# Mutations at a nanobody interface with HypA

A phenylalanine on a β-strand of the target lay in the middle of the modelled binding site, surrounded by side chains from all three complementarity-determining regions (CDRs) of a nanobody. The target was hydrogenase maturation factor HypA from Campylobacterales. No experiments informed this work: the structures and the effects on binding were all predicted by computation.

Target sequence: MHELAIVQDLFKLCETNAMKNNATNITRVEIQVGRLSGVEPHYLESAFDAFKQGTICNDAKLIINTQDIVVKCDECGFEGVLMENNFLCPTCGSNNLQVTAGEDLFLMRLEME

Starting nanobody sequence: DVQLVESGGGLVQAGGSLRLSCAASGFTFGDYYMYWGRQAPGKGREWVSFINRSGGSTAYASSVKGRFTISRDNAKNTLYLQMNNLKPEDTALYYCAKMTRHGGIYTPDSWGQGTQVTVSS

Modelled complex:
Amino acid sequence: MHELAIVQDLFKLCETNAMKNNATNITRVEIQVGRLSGVEPHYLESAFDAFKQGTICNDAKLIINTQDIVVKCDECGFEGVLMENNFLCPTCGSNNLQVTAGEDLFLMRLEME
Amino acid sequence: DVQLVESGGGLVQAGGSLRLSCAASGFTFGDYYMYWGRQAPGKGREWVSFINRSGGSTAYASSVKGRFTISRDNAKNTLYLQMNNLKPEDTALYYCAKMTRHGGIYTPDSWGQGTQVTVSS
């Protein structure tokens, strides 16, 4: 499952950061999930909660924020958030778009003790 | 070696403005998402803003949205943070970072020394 692989990567990052900071417990994990990442936030949260026991994230709260799709139009130069998932330029109607954000996952913040 | 050098911090009255700069070297600056974070006295480090490779996409922590603007000049290898309507709670050491992929997740991992911003009431 794609979400399980991401959760495993997240626990590894949490462990590495806790060691660097001499922490014994992660209390909060804040991430950004791109709308085009292929990761469904609900499934990611469920996988995190199911597998966090016995890890440094055992008692951690996962905070998921969504990163919008951002495009640049090659026809008219529009650059901004694509509100509709039809991949047409909101200014000129062209389908000549480059995706410039919304495809990735980011670990933004850890709280630890 | 990756080097990030922050500047532009200082003492400012509440309601004032500052512009921070982060000069980058030792890597291809335009290939990376860039990040501003801060650490207030006695608190953990928190994210402030990040920006995509081209500068066309930005995101902000809720505490600074509408007041802070991240930008970059890839020709000058420089990241910026324009901070307007500053509040005492914005007092912190401000850091820039390169975001690097670890497995399936990007995270800030190469940090500058930071520049101090102090906002007096």
């Amino acid at each position: 499952m794609h979400e399980l692989a991401i959760v495993q990567d997240l626990f590894k990052l949490c462990e590495t950061n806790a060691m660097k900071n001499n922490a014994t417990n992660i209390t909060r994990v804040e991430i950004q999930v791109g709308r085009l990442s292929g990761v469904e936030p609900h499934y990611l949260e469920s996988a995190f909660d199911a597998f966090k026991q016995g890890t440094i994230c055992n008692d951690a709260k996962l905070i998921i924020n969504t990163q919008d799709i951002v495009v640049k139009c090659d026809e008219c130069g529009f650059e901004g958030v694509l509100m509709e998932n039809n991949f047409l330029c909101p200014t000129c109607g062209s389908n000549n778009l480059q995706v410039t954000a919304g495809e990735d996952l980011f670990l933004m913040r850890l709280e630890m003790e | 070696d990756v080097q990030l050098v922050e500047s532009g911090g200082g003492l400012v009255q509440a309601g004032g403005s500052l512009r921070l700069s982060c000069a980058a070297s030792g890597f291809t600056f335009g290939d990376y998402y860039m990040y501003w974070g801060r650490q207030a006295p006695g608190k953990g480090r928190e994210w402030v803003s990040f920006i995509n490779r081209s500068g066309g996409s930005t995101a902000y922590a809720s505490s600074v949205k509408g007041r802070f603007t991240i930008s970059r000049d890839n020709a000058k290898n420089t990241l910026y943070l324009q901070m307007n309507n500053l509040k005492p709670e914005d007092t912190a050491l401000y850091y820039c970072a390169k975001m690097t992929r670890h497995g399936g997740i990007y995270t800030p991992d190469s940090w500058g020394q930071g520049t101090q911003v102090t906002v007096s009431s």

Residues were numbered sequentially along each chain, rather than by an antibody scheme. In the starting model, CDR3 ran along the strand bearing that phenylalanine, target F106, and reached a neighbouring helix, while CDR2 extended towards target V70 and T100. Each mutant was made from and compared with the template, the best design up to that point.

## 1. Y106->E

Binder Y106, in CDR3, rested against target D104 and F106, and its backbone hydrogen-bonded to that of target L105 and L107. With glutamate here, the mutant ranked lower and was discarded. The backbone pairing persisted, and binder R101 gained a salt bridge to target D104, but the new carboxylate also lay near that aspartate. Repulsion between like charges probably outweighed the gain.

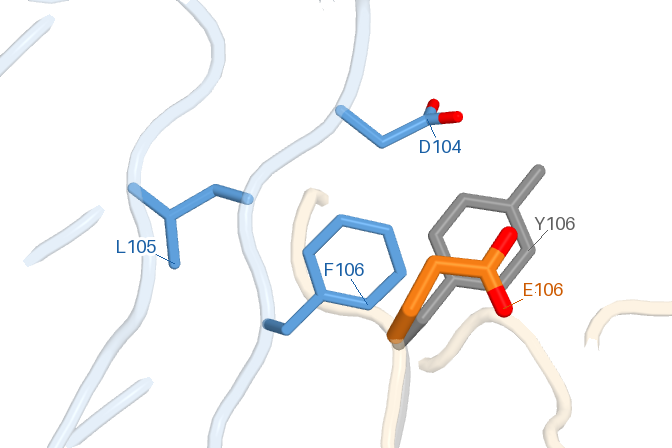
Binder Y106->E, with the old side chain in gray, the new one in orange and target D104, L105 and F106 in blue. Only one of the repeated predictions is pictured each time, with dashes for its possible hydrogen bonds; the text follows the consensus of the predictions, so the two can differ.

## 2. G56->S

Binder G56, in CDR2, only grazed target V70 and E79. Serine left the ranking essentially unchanged, so glycine stayed. The serine hydrogen-bonded to target E79 and T100, but these bonds may have done little more than replace bonds to water.

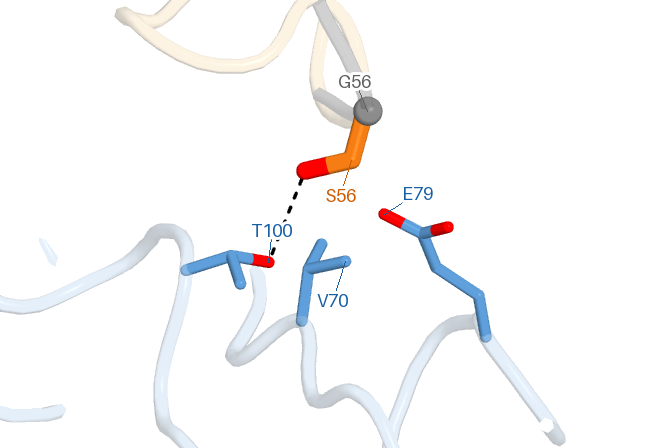
Binder G56->S beside target V70, E79 and T100.

## 3. M99->Q

In CDR3, binder M99 lay against target F106. The glutamine mutant was predicted to bind more weakly and was dropped. Glutamine still reached the ring, but binder T107 lost its hydrogen bond to the backbone of target L107. A polar amide was probably a poorer partner than methionine for this aromatic surface.

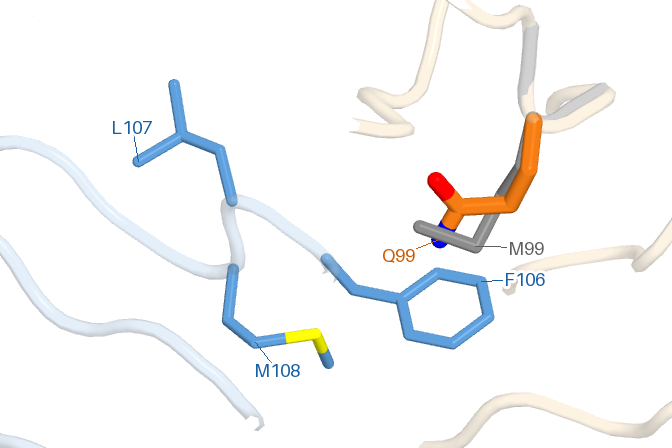
Binder M99->Q with target F106, L107 and M108.

## 4. G104->W

Binder G104, in CDR3, hydrogen-bonded through its backbone to D9 on the target helix. Tryptophan made no appreciable difference to predicted binding and was not adopted. It kept that bond and added packing against target H2, A5 and I6, while the bond from binder T107 to target L107 disappeared. The gain and loss may have cancelled.

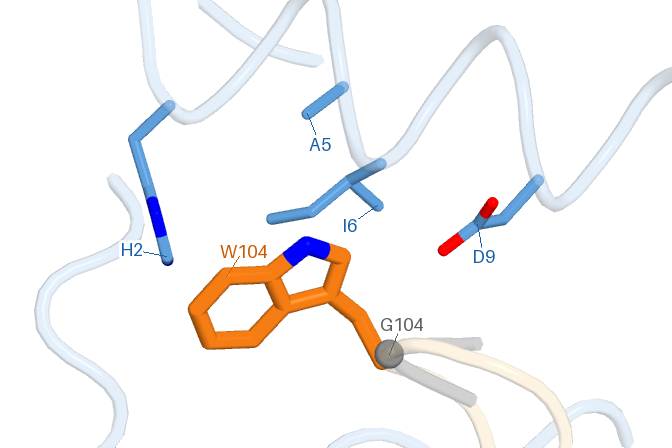
Binder G104->W alongside target H2, A5, I6 and D9.

## 5. Y106->L

Leucine replaced binder Y106, which touched target D104 and F106 and paired with the target strand. The modelled interface improved, and this mutant became the template. Leucine preserved those contacts, suggesting that a smaller, uncharged side chain was sufficient. Elsewhere, the backbone of binder R45 bonded to target R109, binder R101 formed a salt bridge with target D104, and binder I105 reached target L105. The R101 and I105 gains had also accompanied glutamate, so they did not alone explain the result.

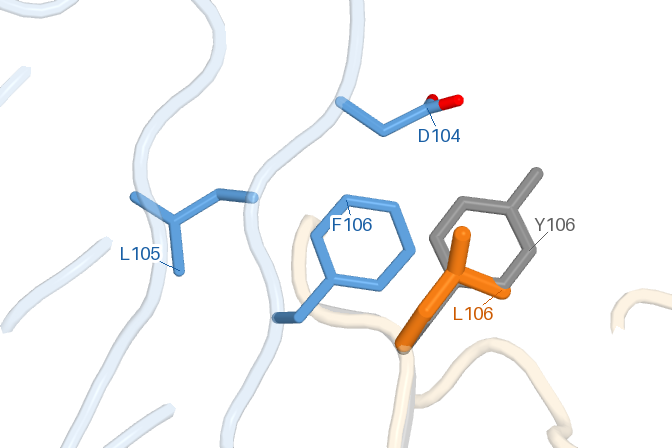
Binder Y106->L with target D104, L105 and F106.

## 6. M99->Y

Binder M99, still against target F106, was changed to tyrosine. The mutant ranked below the template and was set aside. Tyrosine touched the same ring and bonded to the backbone of target L107. However, binder Y35 lost its packing and hydrogen bond with target M108, and binder R45 lost its bond to target R109. In these surroundings, the bulkier residue apparently displaced neighbouring contacts.

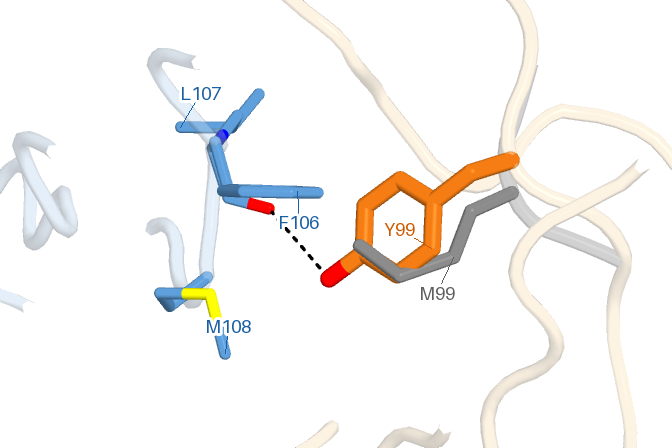
Binder M99->Y near target F106, L107 and M108.

## 7. S57->T

Binder S57, in CDR2, sat against target V70. The modelled interface deteriorated with threonine, and serine was retained. Threonine hydrogen-bonded to target T100 and touched target A101 but no longer met V70. Its branched side chain may have forced a shift away from a useful contact.

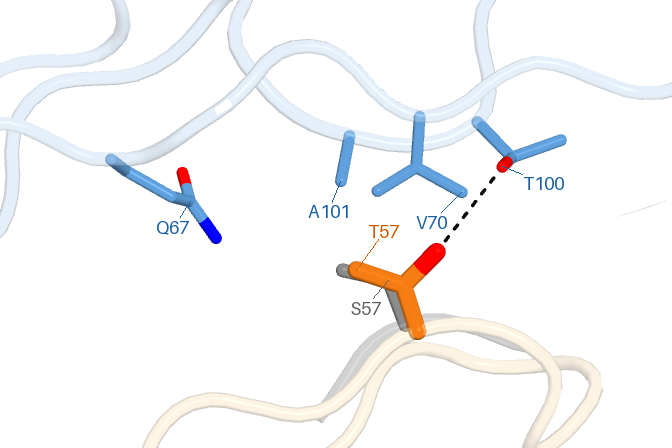
Binder S57->T among target Q67, V70, T100 and A101.

## 8. I105->K

Binder I105, in CDR3, nestled between I6, D9, L10 and L13 of the target helix and L105, F106 and L107 of the target strand. The lysine mutant ranked far lower and was rejected. It could not be placed reliably on the target, so its contacts were unknown. The likely cause was the cost of burying a charge in a mostly hydrophobic pocket.

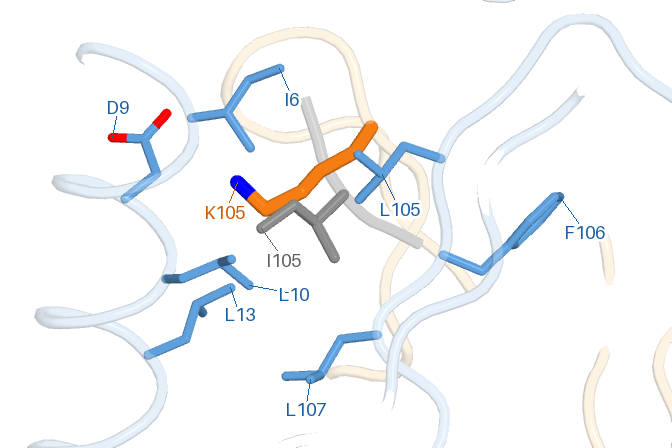
Binder I105->K with target I6, D9, L10, L13, L105, F106 and L107.

## 9. S57->Y

Tyrosine took the place of binder S57, next to target V70. This mutant ranked about level with the template, which was kept. The ring maintained contact with V70 and extended to target Q67 and A101. There seemed to be room for bulk but little reward for it, and keeping the V70 contact may have distinguished tyrosine from threonine.

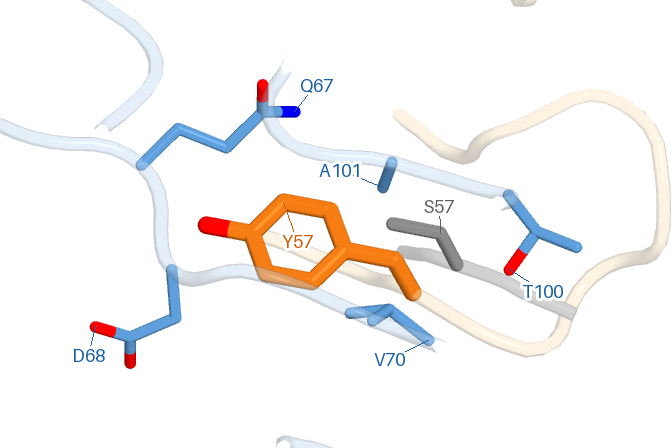
Binder S57->Y among target Q67, D68, V70, T100 and A101.

## 10. N52->H

In CDR2, binder N52 hydrogen-bonded to the backbone of target T100. Weaker binding was predicted for histidine, which was not carried forward. It kept the bond and added packing on T100, while binder Y33 gained a hydrogen bond to target D104. These contacts did not explain the decline.

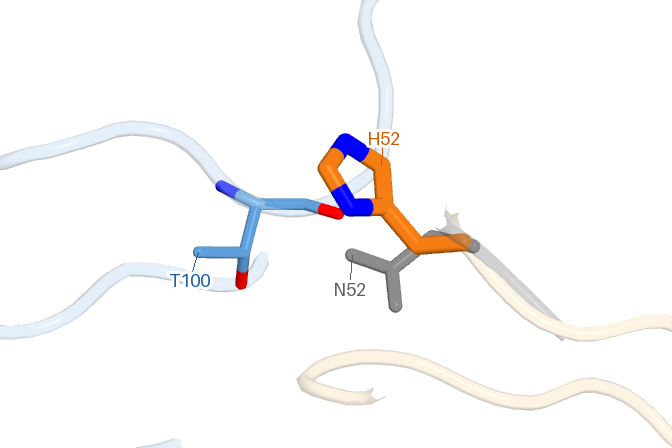
Binder N52->H next to target T100.

## 11. L106->P

Binder L106 touched target D104 and F106 and paired its backbone with target L105 and L107. Proline sent the mutant far down the ranking, and leucine remained. No dependable model of the complex emerged. Proline lacks an amide hydrogen and restricts the backbone, so it probably broke the strand pairing that tyrosine, glutamate and leucine had all supported.

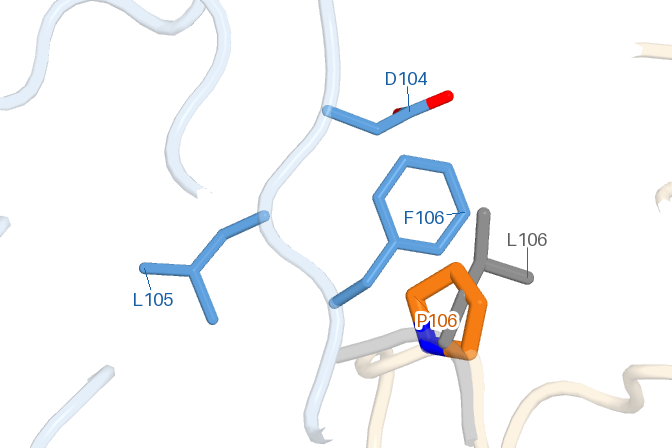
Binder L106->P with target D104, L105 and F106.

## 12. R101->K

Binder R101, in CDR3, formed a salt bridge with target D104. The lysine mutant was predicted to bind more weakly and was passed over. The salt bridge survived, leaving no obvious cause among the contacts. Arginine's broad guanidinium group may have fitted the carboxylate better than lysine's amine did.

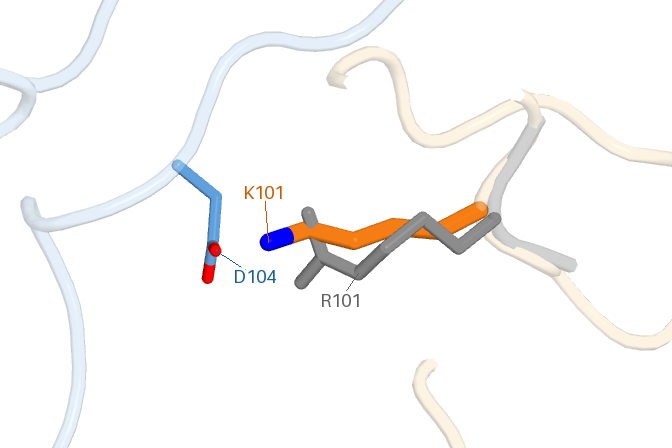
Binder R101->K beside target D104.

## 13. G56->P

Proline was introduced at binder G56, on the fringe of target V70 and E79. The mutant ranked lower, leaving the template unchanged. Proline packed more fully against those residues, and binder F50 gained contact with target Q67. Since serine had been tolerated, the penalty may have come from proline's constraint on the CDR2 backbone.

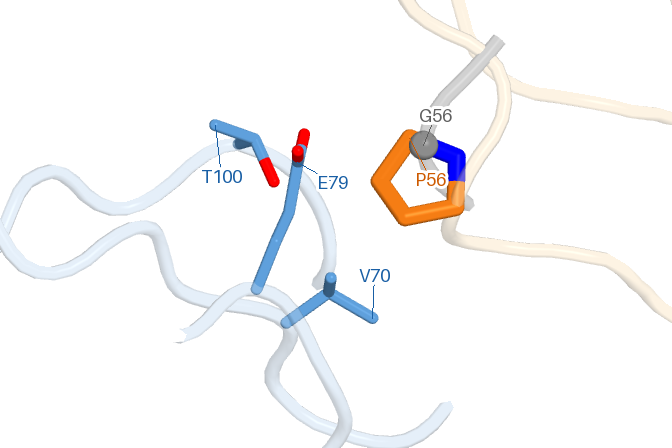
Binder G56->P near target V70, E79 and T100.

## 14. S54->A

Binder S54, in CDR2, made only glancing contact with target E79. With alanine the modelled interface deteriorated, so serine stayed. Alanine had no consistent contact with the target, although binder T107 gained packing on target L107. The hydroxyl may have supplied an intermittent polar interaction with E79 that a methyl group could not.

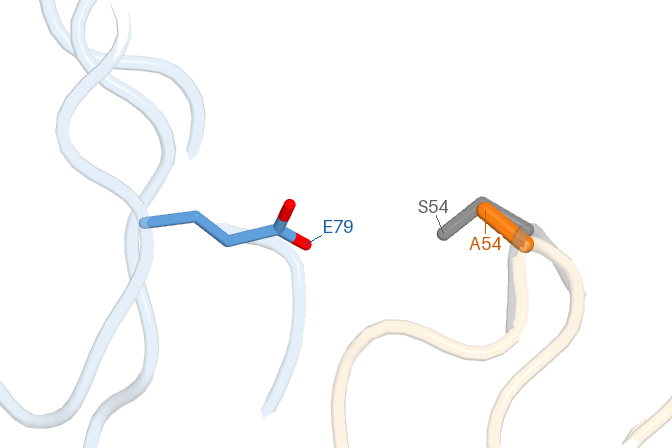
Binder S54->A with target E79.

## 15. Y33->H

In CDR1, binder Y33 leaned on target F106. Histidine ranked lower and was not kept. It still touched F106, but binder I105 lost contact with that ring, binder S57 left target V70, and binder R45 lost its bond to target R109. These scattered losses suggested that the larger tyrosine helped to seat the whole nanobody.

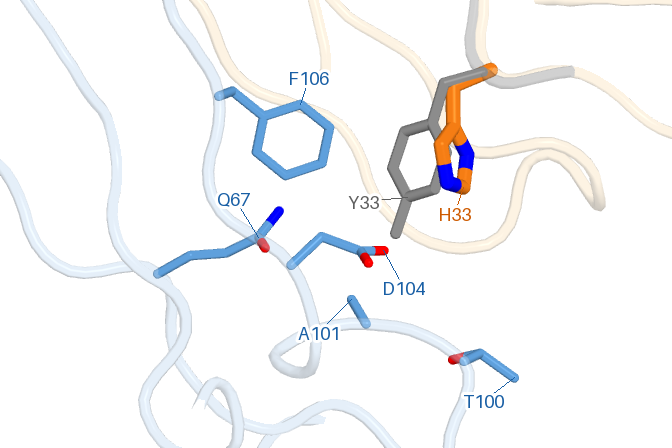
Binder Y33->H among target Q67, T100, A101, D104 and F106.

## 16. F50->H

Binder F50, in CDR2, lay against target Q32, F106 and M108. The histidine mutant was predicted to bind more tightly and became the template, with Y106->L retained. Histidine stayed against M108 and hydrogen-bonded to Q32, although contact with F106 and the bond from binder R45 to target R109 were absent in this model. A ring able both to pack and to hydrogen-bond probably suited this partly polar patch.

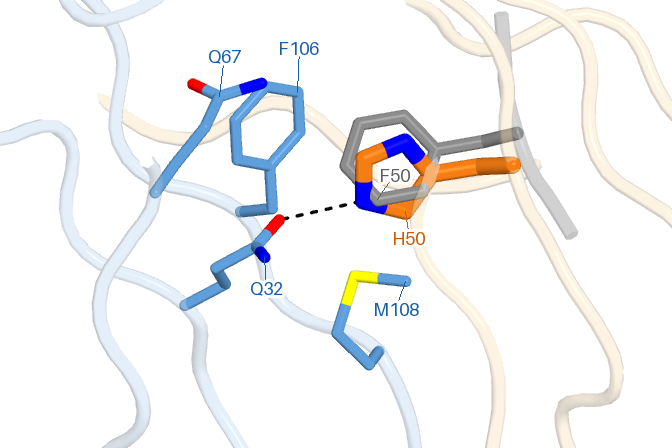
Binder F50->H with target Q32, Q67, F106 and M108.

## 17. H102->Y

Binder H102, in CDR3, touched L13 on the target helix. Tyrosine caused the modelled interface to deteriorate and was discarded. It spread across target D9, K12 and L13, but binder T107 lost its hydrogen bond to the backbone of target L107. The extra helix contact may have come at the expense of the loop's fit along the strand.

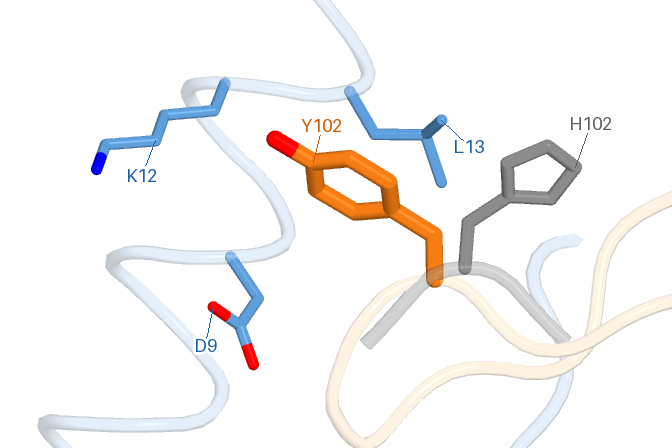
Binder H102->Y alongside target D9, K12 and L13.

## 18. M99->Y

Tyrosine again replaced binder M99 against target F106, now in the template carrying H50. The mutant ranked higher and became the new template. Tyrosine packed against F106 and binder I105 lost contact with that ring, but this time binder Y35 kept its hold on target M108. The only sequence difference from mutant 6 was F50->H, so the benefit depended on that mutation. The smaller histidine may have left room for tyrosine among the rings surrounding target F106.

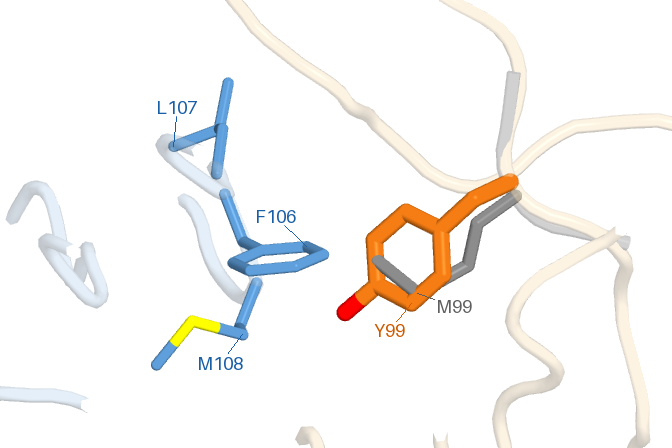
Binder M99->Y beside target F106, L107 and M108.

## 19. R101->D

Aspartate reversed the charge of binder R101, the salt-bridge partner of target D104. Much weaker binding was predicted, and arginine was retained. Aspartate made no lasting target contact, and the hydrogen bonds from binder G104 to target D9 and from binder T107 to target L107 were lost. Repulsion from target D104 probably unsettled much of CDR3.

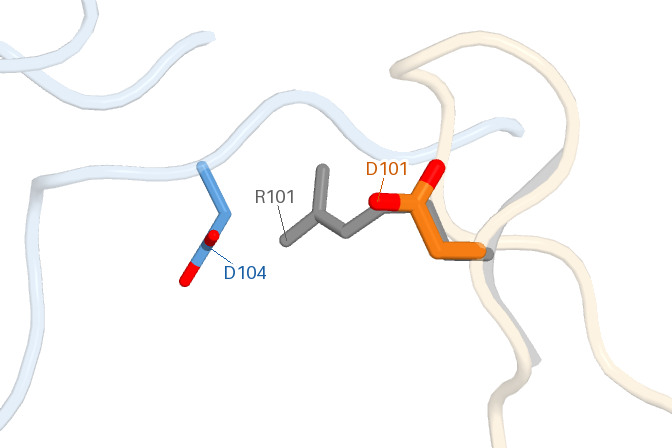
Binder R101->D with target D104.

## The final design

The best design carried Y106->L, F50->H and M99->Y. It ranked far higher than the starting nanobody, and its interface was predicted with confidence.

Final nanobody sequence: DVQLVESGGGLVQAGGSLRLSCAASGFTFGDYYMYWGRQAPGKGREWVSHINRSGGSTAYASSVKGRFTISRDNAKNTLYLQMNNLKPEDTALYYCAKYTRHGGILTPDSWGQGTQVTVSS

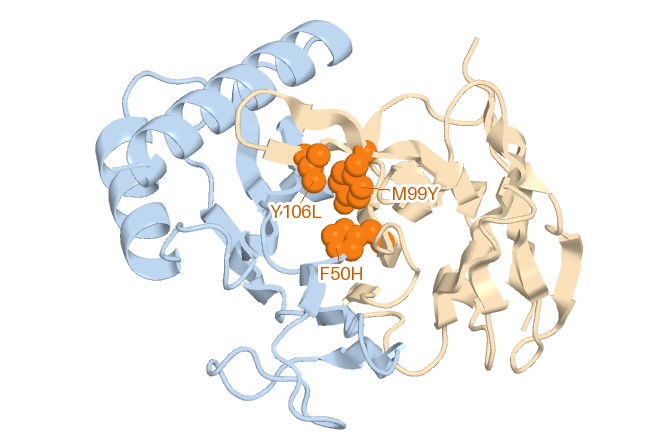
The final complex, with the target in pale blue, the binder in pale orange and the side chains that differ from the start as orange spheres.

## What the predictions favored

The predictions favored a CDR3 that paired with the target strand and filled the pocket between strand and helix. On the binder, this meant hydrophobic isoleucine at 105 and, at 106, an uncharged residue with a free backbone amide, with leucine preferred to tyrosine. Arginine at binder 101 was the best partner tried for target D104.

Around target F106 and M108, the models favored a group of aromatic binder residues: Y33, Y35, H50 and Y99. Histidine at 50 supplied a hydrogen bond to target Q32, and tyrosine at 99 helped only in its presence. In the rest of CDR2, nothing tried surpassed binder N52, S54, G56 and S57, small or polar residues facing target V70, E79 and T100.

The binder changes most strongly disfavored were a charge in the pocket at 105, proline in the paired backbone at 106 and an acid at 101, opposite target D104. Added contact alone was a poor guide, since larger residues at binder 52, 56, 57, 102 and 104 touched more of the target without improving predicted binding.